# Fitting a minibinder to an Rpn family protein

The surface this binder covers is mostly helical, with exposed leucine, isoleucine and valine side chains set among polar and charged ones. It belongs to an Rpn family recombination-promoting nuclease/putative transposase from Halomonadaceae, and the sequence used may be a single domain.

Target: MNFSNTKSSQKATSRIRELSADEETRRLAFVRERALRDEVSFLNDAKREGEQLGIEKGKKLGIEKNKRETAHNLLKLGVLNDEQIAEVTGLAVDEIAKLRIEDKH

Starting minibinder, 73 residues: MSPAEAEALIMKAGNLVNQAVDVILKSGDEEAKEIVAKLLSIMVAYYAHGEDPDEAEIDRLERRLRRVIRRNQ

Predicted structure:
């Protein structure tokens, strides 16, 4: 009985299958990127009204920095491709590819 | 849960991934690999499927990771 190996393979297969959704994952990442961009644009339009919006923008930029830091560490781990890293971090795939190039330096 | 609470939990999960990856790269710890896999599953569910993260599961993974870090010091 390969029960132990089957459980390990099922976890890996489930993770890969969950992470390998190509077109739907790109659509979801695109929708999230557009929502964040719209939020930043709204904050810029309202910036004339007060410092509170600057604080909120700073929180969003911090969230994006955290996503990139996690993507960077996953790149170093070397077990996930760019699409999988994008899916788990909420970043665009081409942004992951750019981070991979920067890591070579 | 509120969107802000969910985002804070996801940021915490990402931070735990960062810590676990450091352990993996230094030691190859197998439990750290399992912790990363579980944290990534939570983050995929959130980003790809809109599922709120389970705070109790993240807290359990954090406690497991703290023990892993301590034994690898």
């Amino acid at each position: 009985m390969n029960f132990s190996n089957t459980k390990s393979s099922q976890k890996a297969t489930s993770r890969i299958r969950e992470l390998s959704a190509d077109e739907e994952t790109r659509r979801l990442a695109f929708v999230r990127e557009r929502a964040l961009r719209d939020e930043v644009s709204f904050l810029n339009d309202a910036k004339r009204e007060g410092e509170q919006l600057g604080i909120e923008k700073g929180k969003k930029l911090g969230i994006e920095k955290n996503k990139r830091e996690t993507a960077h560490n996953l790149l170093k781990l070397g077990v996930l491709n760019d699409e999988q890293i994008a899916e788990v971090t909420g970043l665009a795939v081409d942004e992951i590819a750019k981070l991979r190039i920067e890591d070579k330096h | 849960m509120s969107p802000a609470e969910a985002e804070a939990l996801i940021m915490k999960a990402g931070n735990l991934v960062n810590q676990a990856v450091d352990v993996i790269l230094k030691s190859g710890d197998e439990e750290a690999k399992e912790i990363v896999a579980k944290l990534l599953s939570i983050m995929v569910a959130y980003y790809a499927h809109g599922e709120d993260p389970d705070e109790a599961e993240i807290d359990r993974l954090e406690r497991r990771l703290r023990r892993v870090i301590r034994r690898n010091q």

The binder's first helix runs along the target from Ile63 to Leu77, while its second meets target Lys67, Leu74 and the stretch from Glu87 to Gly90. All structures and binding outcomes here are computed predictions, not measurements. Each step alters the best design so far, called the reference, and every change is in the binder.

## Step 1: V36L

Binder Val36, in the second helix, has no steady contact with the target. Is it true that V36L would leave binding unaffected?

Prediction: No, binding is expected to rise, and the variant becomes the reference. Leu36 just reaches target Leu77, the binder shifts, and its Asn18 stops packing against target Thr70. The longer side chain may extend the hydrophobic interface, though so light a contact is an incomplete explanation.

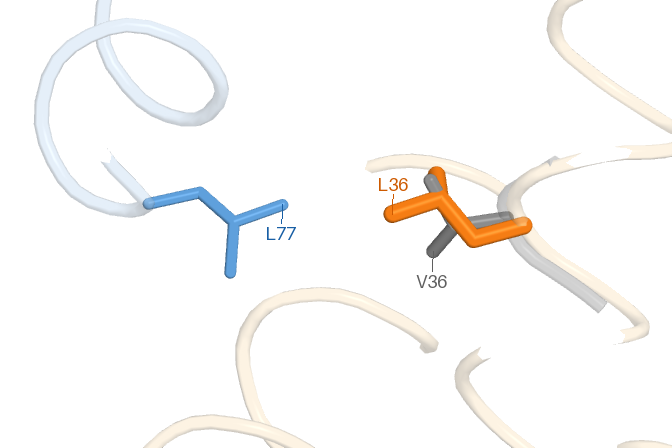
V36L beside target Leu77, with the old side chain gray, the new one orange and target residues blue. Throughout, dashed lines are the polar contacts of just the one model drawn; the text goes by what most predictions agree on, which may be fewer bonds.

## Step 2: M43A

Binder Met43, in the second helix, rests against target Val88. Is the M43A variant a stronger binder?

Prediction: No, it is modelled as far weaker, and the reference stands. No reliable bound arrangement emerges. Alanine is probably too short to cover the hydrophobic side chain of Val88.

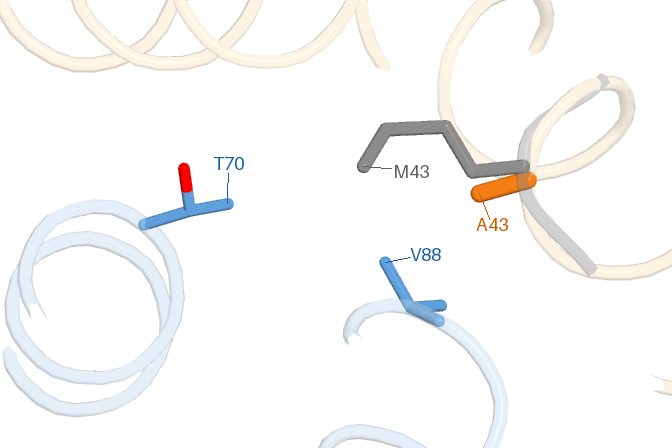
M43A overlaid on the reference pose, with target Thr70 and Val88.

## Step 3: G14P, L25P and Y47N

In the binder's first helix, Gly14 grazes target Asn66 and Thr70, and Leu25 lies against target Lys76 and Leu77. In its second, Tyr47 covers target Lys67, Val88, Thr89 and Gly90. With G14P, L25P and Y47N, would the complex be more or less stable?

Prediction: Much less stable in the model, which cannot place the binder with confidence. The changes are dropped. Prolines tend to disrupt helices and asparagine lacks tyrosine's broad ring, so any of the three could be responsible.

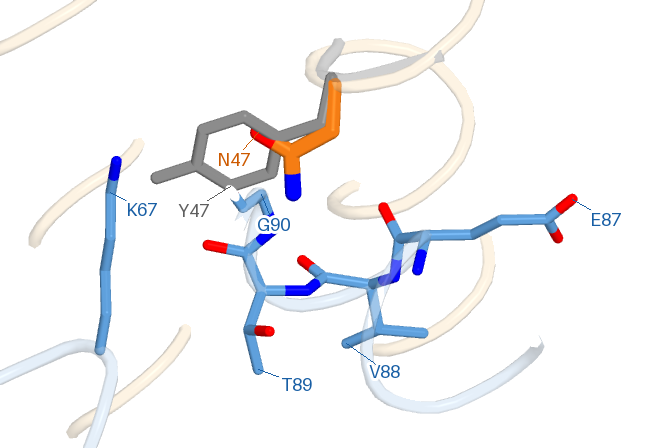
Y47N overlaid on the reference pose, with target Lys67 and Glu87 through Gly90.

## Step 4: G14L, L36V and V44L

Binder Gly14 lightly touches target Asn66 and Thr70, Leu36 brushes target Leu77, and Val44, in the second helix, sits against target Glu87 and Val88. Is binding preserved, improved or reduced following G14L, L36V and V44L?

Prediction: Computed binding is roughly preserved, and the reference stays. Leu14 contacts target Asn66, Lys67 and Thr70, with a backbone hydrogen bond to the last. Val36 loses touch with the target, and Leu44 keeps valine's partners. As the binder shifts, its Asn18 regains packing with target Thr70 and its Val17 leaves target Leu74. Gains and losses may cancel.

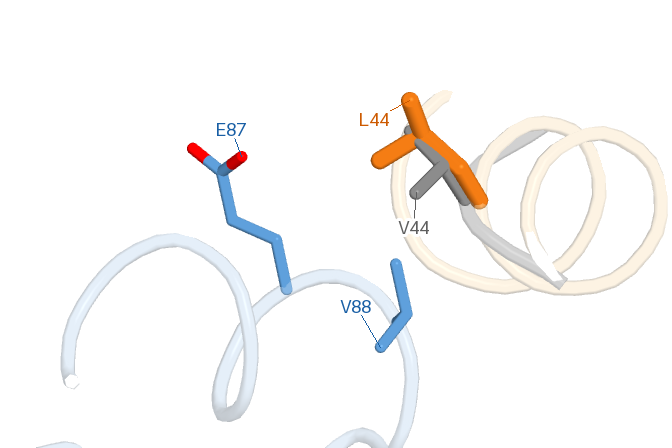
V44L with target Glu87 and Val88.

## Step 5: L40F

Binder Leu40, in the second helix, nestles against target Leu74 and Val88. Is the L40F variant a stronger or weaker binder than the reference?

Prediction: It is expected to be far weaker, with no dependable model of the complex, and is set aside. Both side chains are hydrophobic, so shape probably matters, with leucine fitting better than a larger, rigid ring.

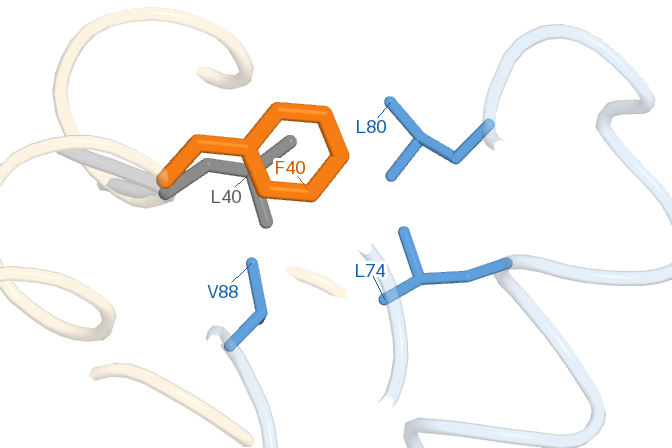
L40F overlaid on the reference pose, with target Leu74, Leu80 and Val88.

## Step 6: K38D, M43L and A48V

In the binder's second helix, Met43 contacts target Val88, while Lys38 and Ala48 have no steady partner on the target. Is there reason to worry that K38D, M43L and A48V might wreck binding?

Prediction: No, they are predicted to enhance it, and all three enter the reference. Leu43 still covers target Val88, Val48 reaches target Glu87, and Asp38 stays off the interface. The binder moves, loosening its Val44 from target Glu87 and Val88. The new Val48 contact may help, but no single change can be credited.

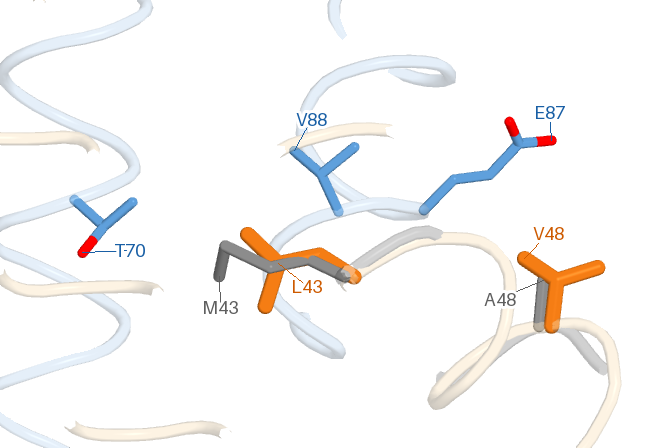
M43L and A48V with target Thr70, Glu87 and Val88.

## Step 7: E7R, G14Y and Y47D

Binder Glu7, in the first helix, leans on target Ile63, Gly14 skims target Asn66 and Thr70, and Tyr47 spans target Lys67 and Val88 through Gly90. Is it true that E7R, G14Y and Y47D would leave binding unaffected?

Prediction: No, predicted binding drops sharply, no trustworthy complex emerges, and none is kept. Trading the ring at 47 for a short, charged side chain is a plausible cause, though the other changes may contribute.

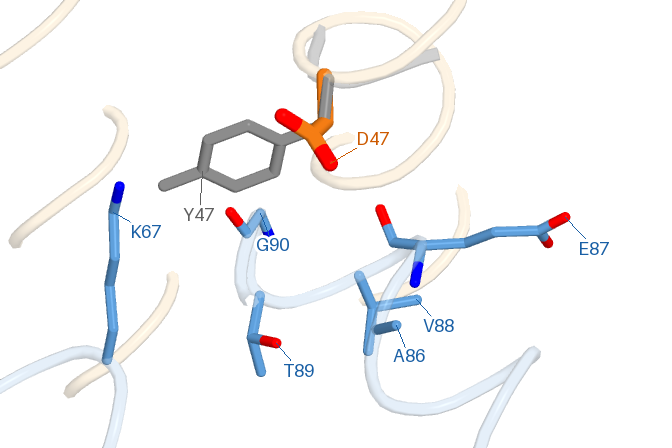
Y47D overlaid on the reference pose, with target Lys67 and Ala86 through Gly90.

## Step 8: V21M

Binder Val21, in the first helix, fits against target Asn73 and Leu77. Is the V21M variant a stronger binder?

Prediction: No, it is computed to be far weaker, with its position on the target uncertain, so Val21 stays. A space that suits compact valine may not accommodate methionine's length.

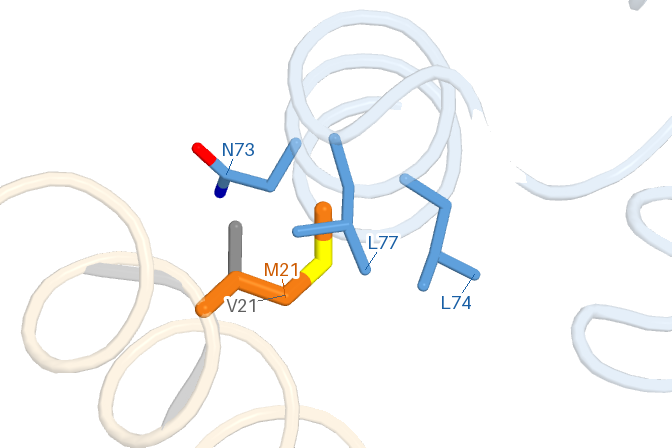
V21M overlaid on the reference pose, with target Asn73, Leu74 and Leu77.

## Step 9: Y47E

Binder Tyr47 lies across target Lys67, Val88, Thr89 and Gly90. If Y47E went into the binder, would the complex be more or less stable?

Prediction: The complex is expected to be much less stable and has no convincing geometry, so the reference holds. Glutamate could in principle pair with Lys67, but that apparently cannot replace the ring's packing.

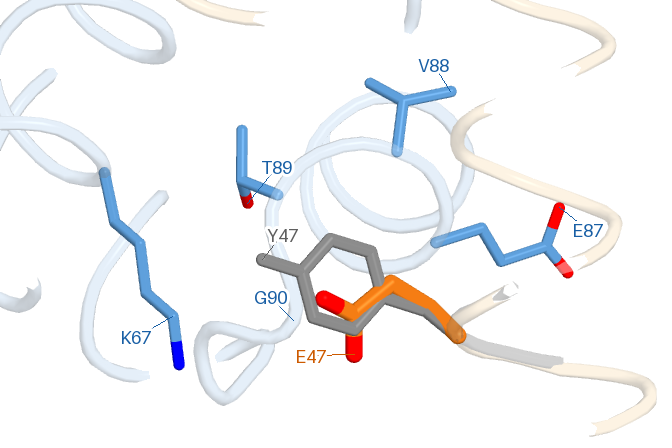
Y47E overlaid on the reference pose, with target Lys67 and Glu87 through Gly90.

## Step 10: V44K

Binder Val44 now makes only glancing contact with target Glu87 and Val88. Is binding preserved, improved or reduced following V44K?

Prediction: Modelled binding improves, and V44K joins the reference. Lys44 forms a salt bridge with target Glu87. The gain likely comes from replacing a marginal contact with a long, positive side chain that reaches the carboxylate.

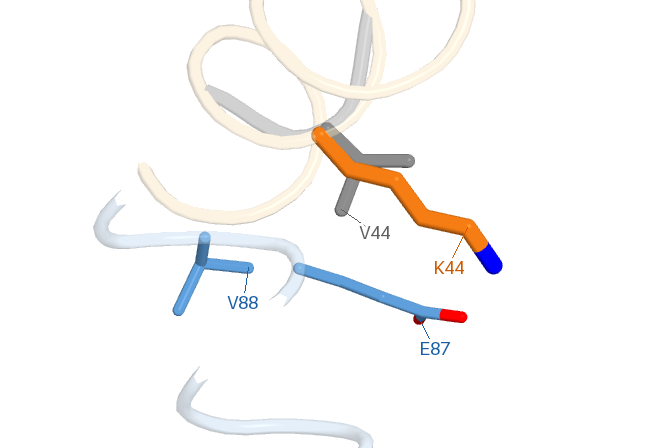
V44K with target Glu87 and Val88.

## Step 11: L40Y

Binder Leu40 bridges the hydrophobic side chains of target Leu74 and Val88. Is the L40Y variant a stronger or weaker binder than the reference?

Prediction: It is modelled as weaker, so Leu40 remains. Tyr40 touches target Gln84 and Val88 and hydrogen bonds to Glu87, but gives up Leu74. Binder Gly14 also loses its backbone hydrogen bond to target Thr70, and binder Asn18 its packing against target Asn73. The new contacts seem not to repay the cost of accommodating a ring.

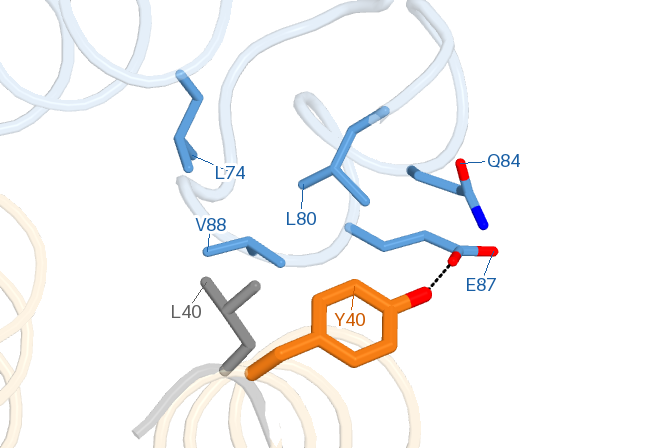
L40Y with target Leu74, Leu80, Gln84, Glu87 and Val88.

## Step 12: N15G, V21I and Y47Q

Binder Asn15, in the first helix, hydrogen bonds to target Asn66, Val21 meets target Asn73 and Leu77, and Tyr47 covers target Lys67 and Val88 through Gly90. Should one worry that N15G, V21I and Y47Q might ruin binding?

Prediction: Yes, binding is predicted to worsen greatly, with no reliable placement, and the changes are discarded. A lost hydrogen bond, extra bulk at 21 and the missing ring could each play a part.

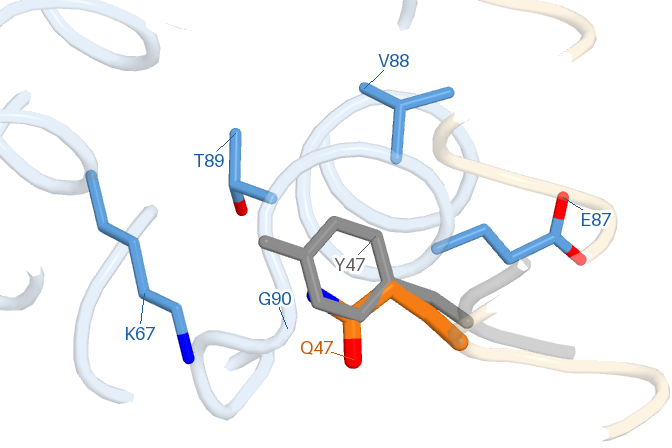
Y47Q with target Lys67 and Glu87 through Gly90.

## Step 13: V21M, L40F and Y47D

Binder Val21 contacts target Asn73 and Leu77, Leu40 meets target Leu74 and Val88, and Tyr47 rests on target Lys67 and Val88 through Gly90. Is it true that V21M, L40F and Y47D would leave binding unaffected?

Prediction: No, computed binding falls steeply, no credible complex appears, and the reference is unchanged. V21M and L40F are each very damaging alone, so this says little about Y47D itself.

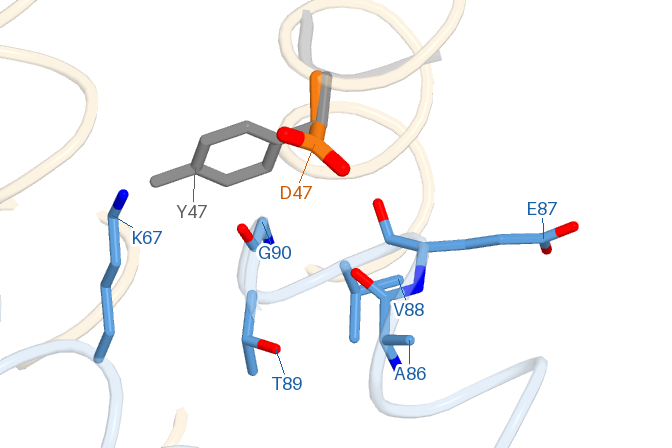
Y47D overlaid on the reference pose, with target Lys67 and Ala86 through Gly90.

## Step 14: Y47L

Binder Tyr47 touches target Lys67 and the helix end formed by Val88, Thr89 and Gly90. Is the Y47L variant a stronger binder?

Prediction: No, it is expected to be far weaker and cannot be positioned confidently, so Tyr47 stays. Hydrophobicity alone seems insufficient here, and the surface may need a flat ring.

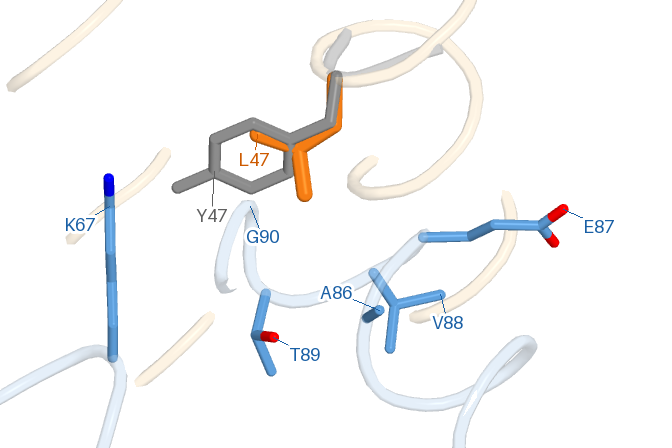
Y47L overlaid on the reference pose, with target Lys67 and Ala86 through Gly90.

## Step 15: E7I

Binder Glu7 sits against target Ile63, at one end of the interface. With E7I, would the complex be more or less stable?

Prediction: About equally stable in the model, and the reference keeps Glu7. Ile7 touches the same target residue. Glutamate's methylene groups may already supply what this peripheral contact needs.

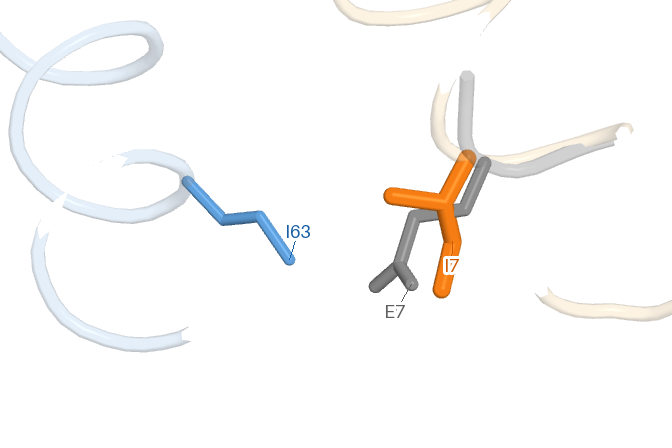
E7I with target Ile63.

## Step 16: G14S, L36V and Y47H

Binder Gly14 makes a backbone hydrogen bond to target Thr70, Leu36 brushes target Leu74 and Leu77, and Tyr47 spans target Lys67 and Val88 through Gly90. Is binding preserved, improved or reduced following G14S, L36V and Y47H?

Prediction: Modelled binding is about preserved, and the reference stands. His47 lies against target Thr89 and Gly90 and hydrogen bonds to the backbone of Val88 and Thr89. Ser14 only grazes target Asn66 and Thr70, Val36 has no steady contact, and binder Asn18 gains packing against Thr70. Histidine's flat, polar ring plausibly stands in for tyrosine, though it is not tested alone.

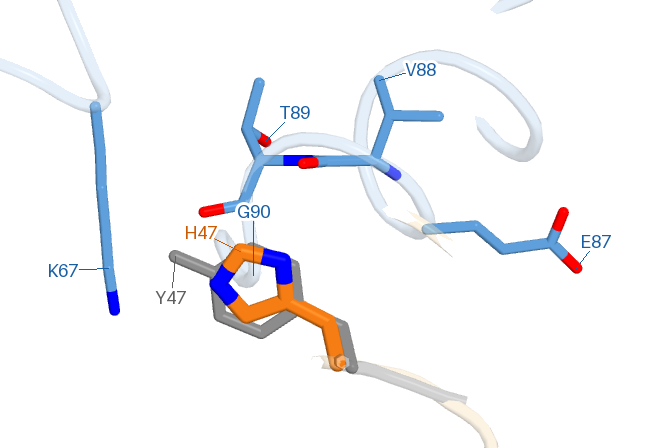
Y47H with target Lys67 and Glu87 through Gly90.

## Step 17: L43F

Binder Leu43 presses against target Val88. Is the L43F variant a stronger or weaker binder than the reference?

Prediction: It is computed to be far weaker and is not kept. Phe43 still contacts Val88, but binder Gly14 loses its backbone hydrogen bond to target Thr70. The bulkier ring may disturb how the first helix sits, although the contacts hardly explain so large a drop.

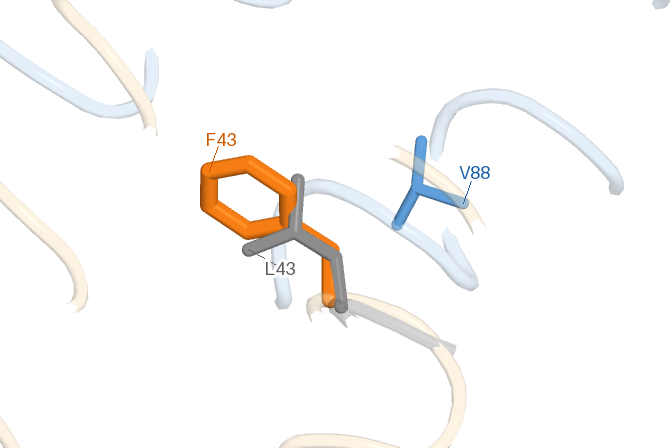
L43F with target Val88.

## Step 18: L40K

Binder Leu40 is seated against target Leu74 and Val88. Is there cause to worry that L40K might wreck binding?

Prediction: Yes, binding is predicted to worsen severely, with no well-defined complex, and Leu40 is retained. Burying a charge against two hydrophobic side chains is probably costly.

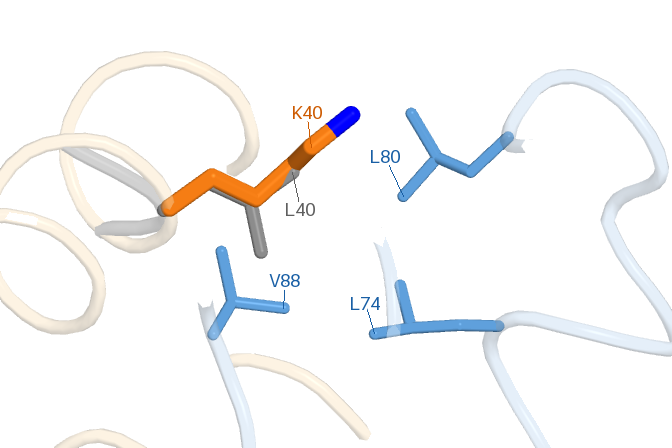
L40K overlaid on the reference pose, with target Leu74, Leu80 and Val88.

## What this target wants from a binder

The best design is the reference from step 10, carrying V36L, K38D, M43L, V44K and A48V. It is predicted to bind far better than the start, and its interface is modelled with confidence.

Final design: MSPAEAEALIMKAGNLVNQAVDVILKSGDEEAKEILADLLSILKAYYVHGEDPDEAEIDRLERRLRRVIRRNQ

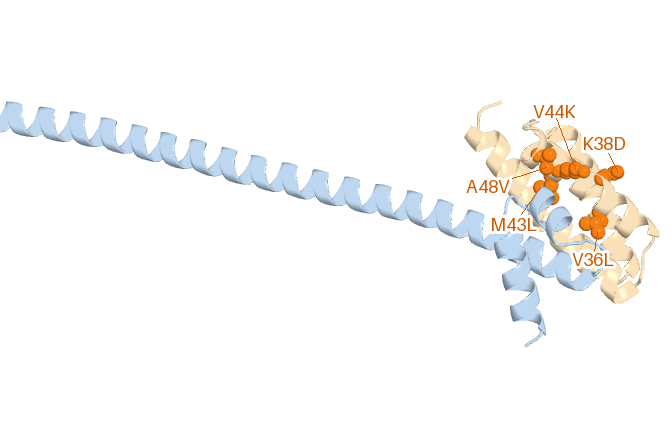
The whole final complex, with the target pale blue, the binder pale orange and side chains that differ from the start as orange spheres.

The predictions favor closely fitted aliphatic side chains at the center: binder Val21 against target Asn73 and Leu77, Leu40 against target Leu74 and Val88, and leucine or methionine at 43 against target Val88. At binder position 47 they favor a flat ring over target Thr89 and Gly90, tyrosine or possibly histidine.

Around this core, they favor lysine at binder position 44 to pair with target Glu87, and leucine over valine at 36. Binder Val48 adds contact with Glu87, though its own contribution is not isolated. The best design also has hydrogen bonds from binder Gly14, Asn15 and Asn18 to the polar patch of target Asn66, Thr70 and Asn73, while binder position 7 accepts glutamate or isoleucine.

The predictions argue against methionine at 21, phenylalanine, tyrosine or lysine at 40, alanine or phenylalanine at 43, and giving up the ring at 47. Prolines in the first helix are suspect too, although they appear only alongside another change.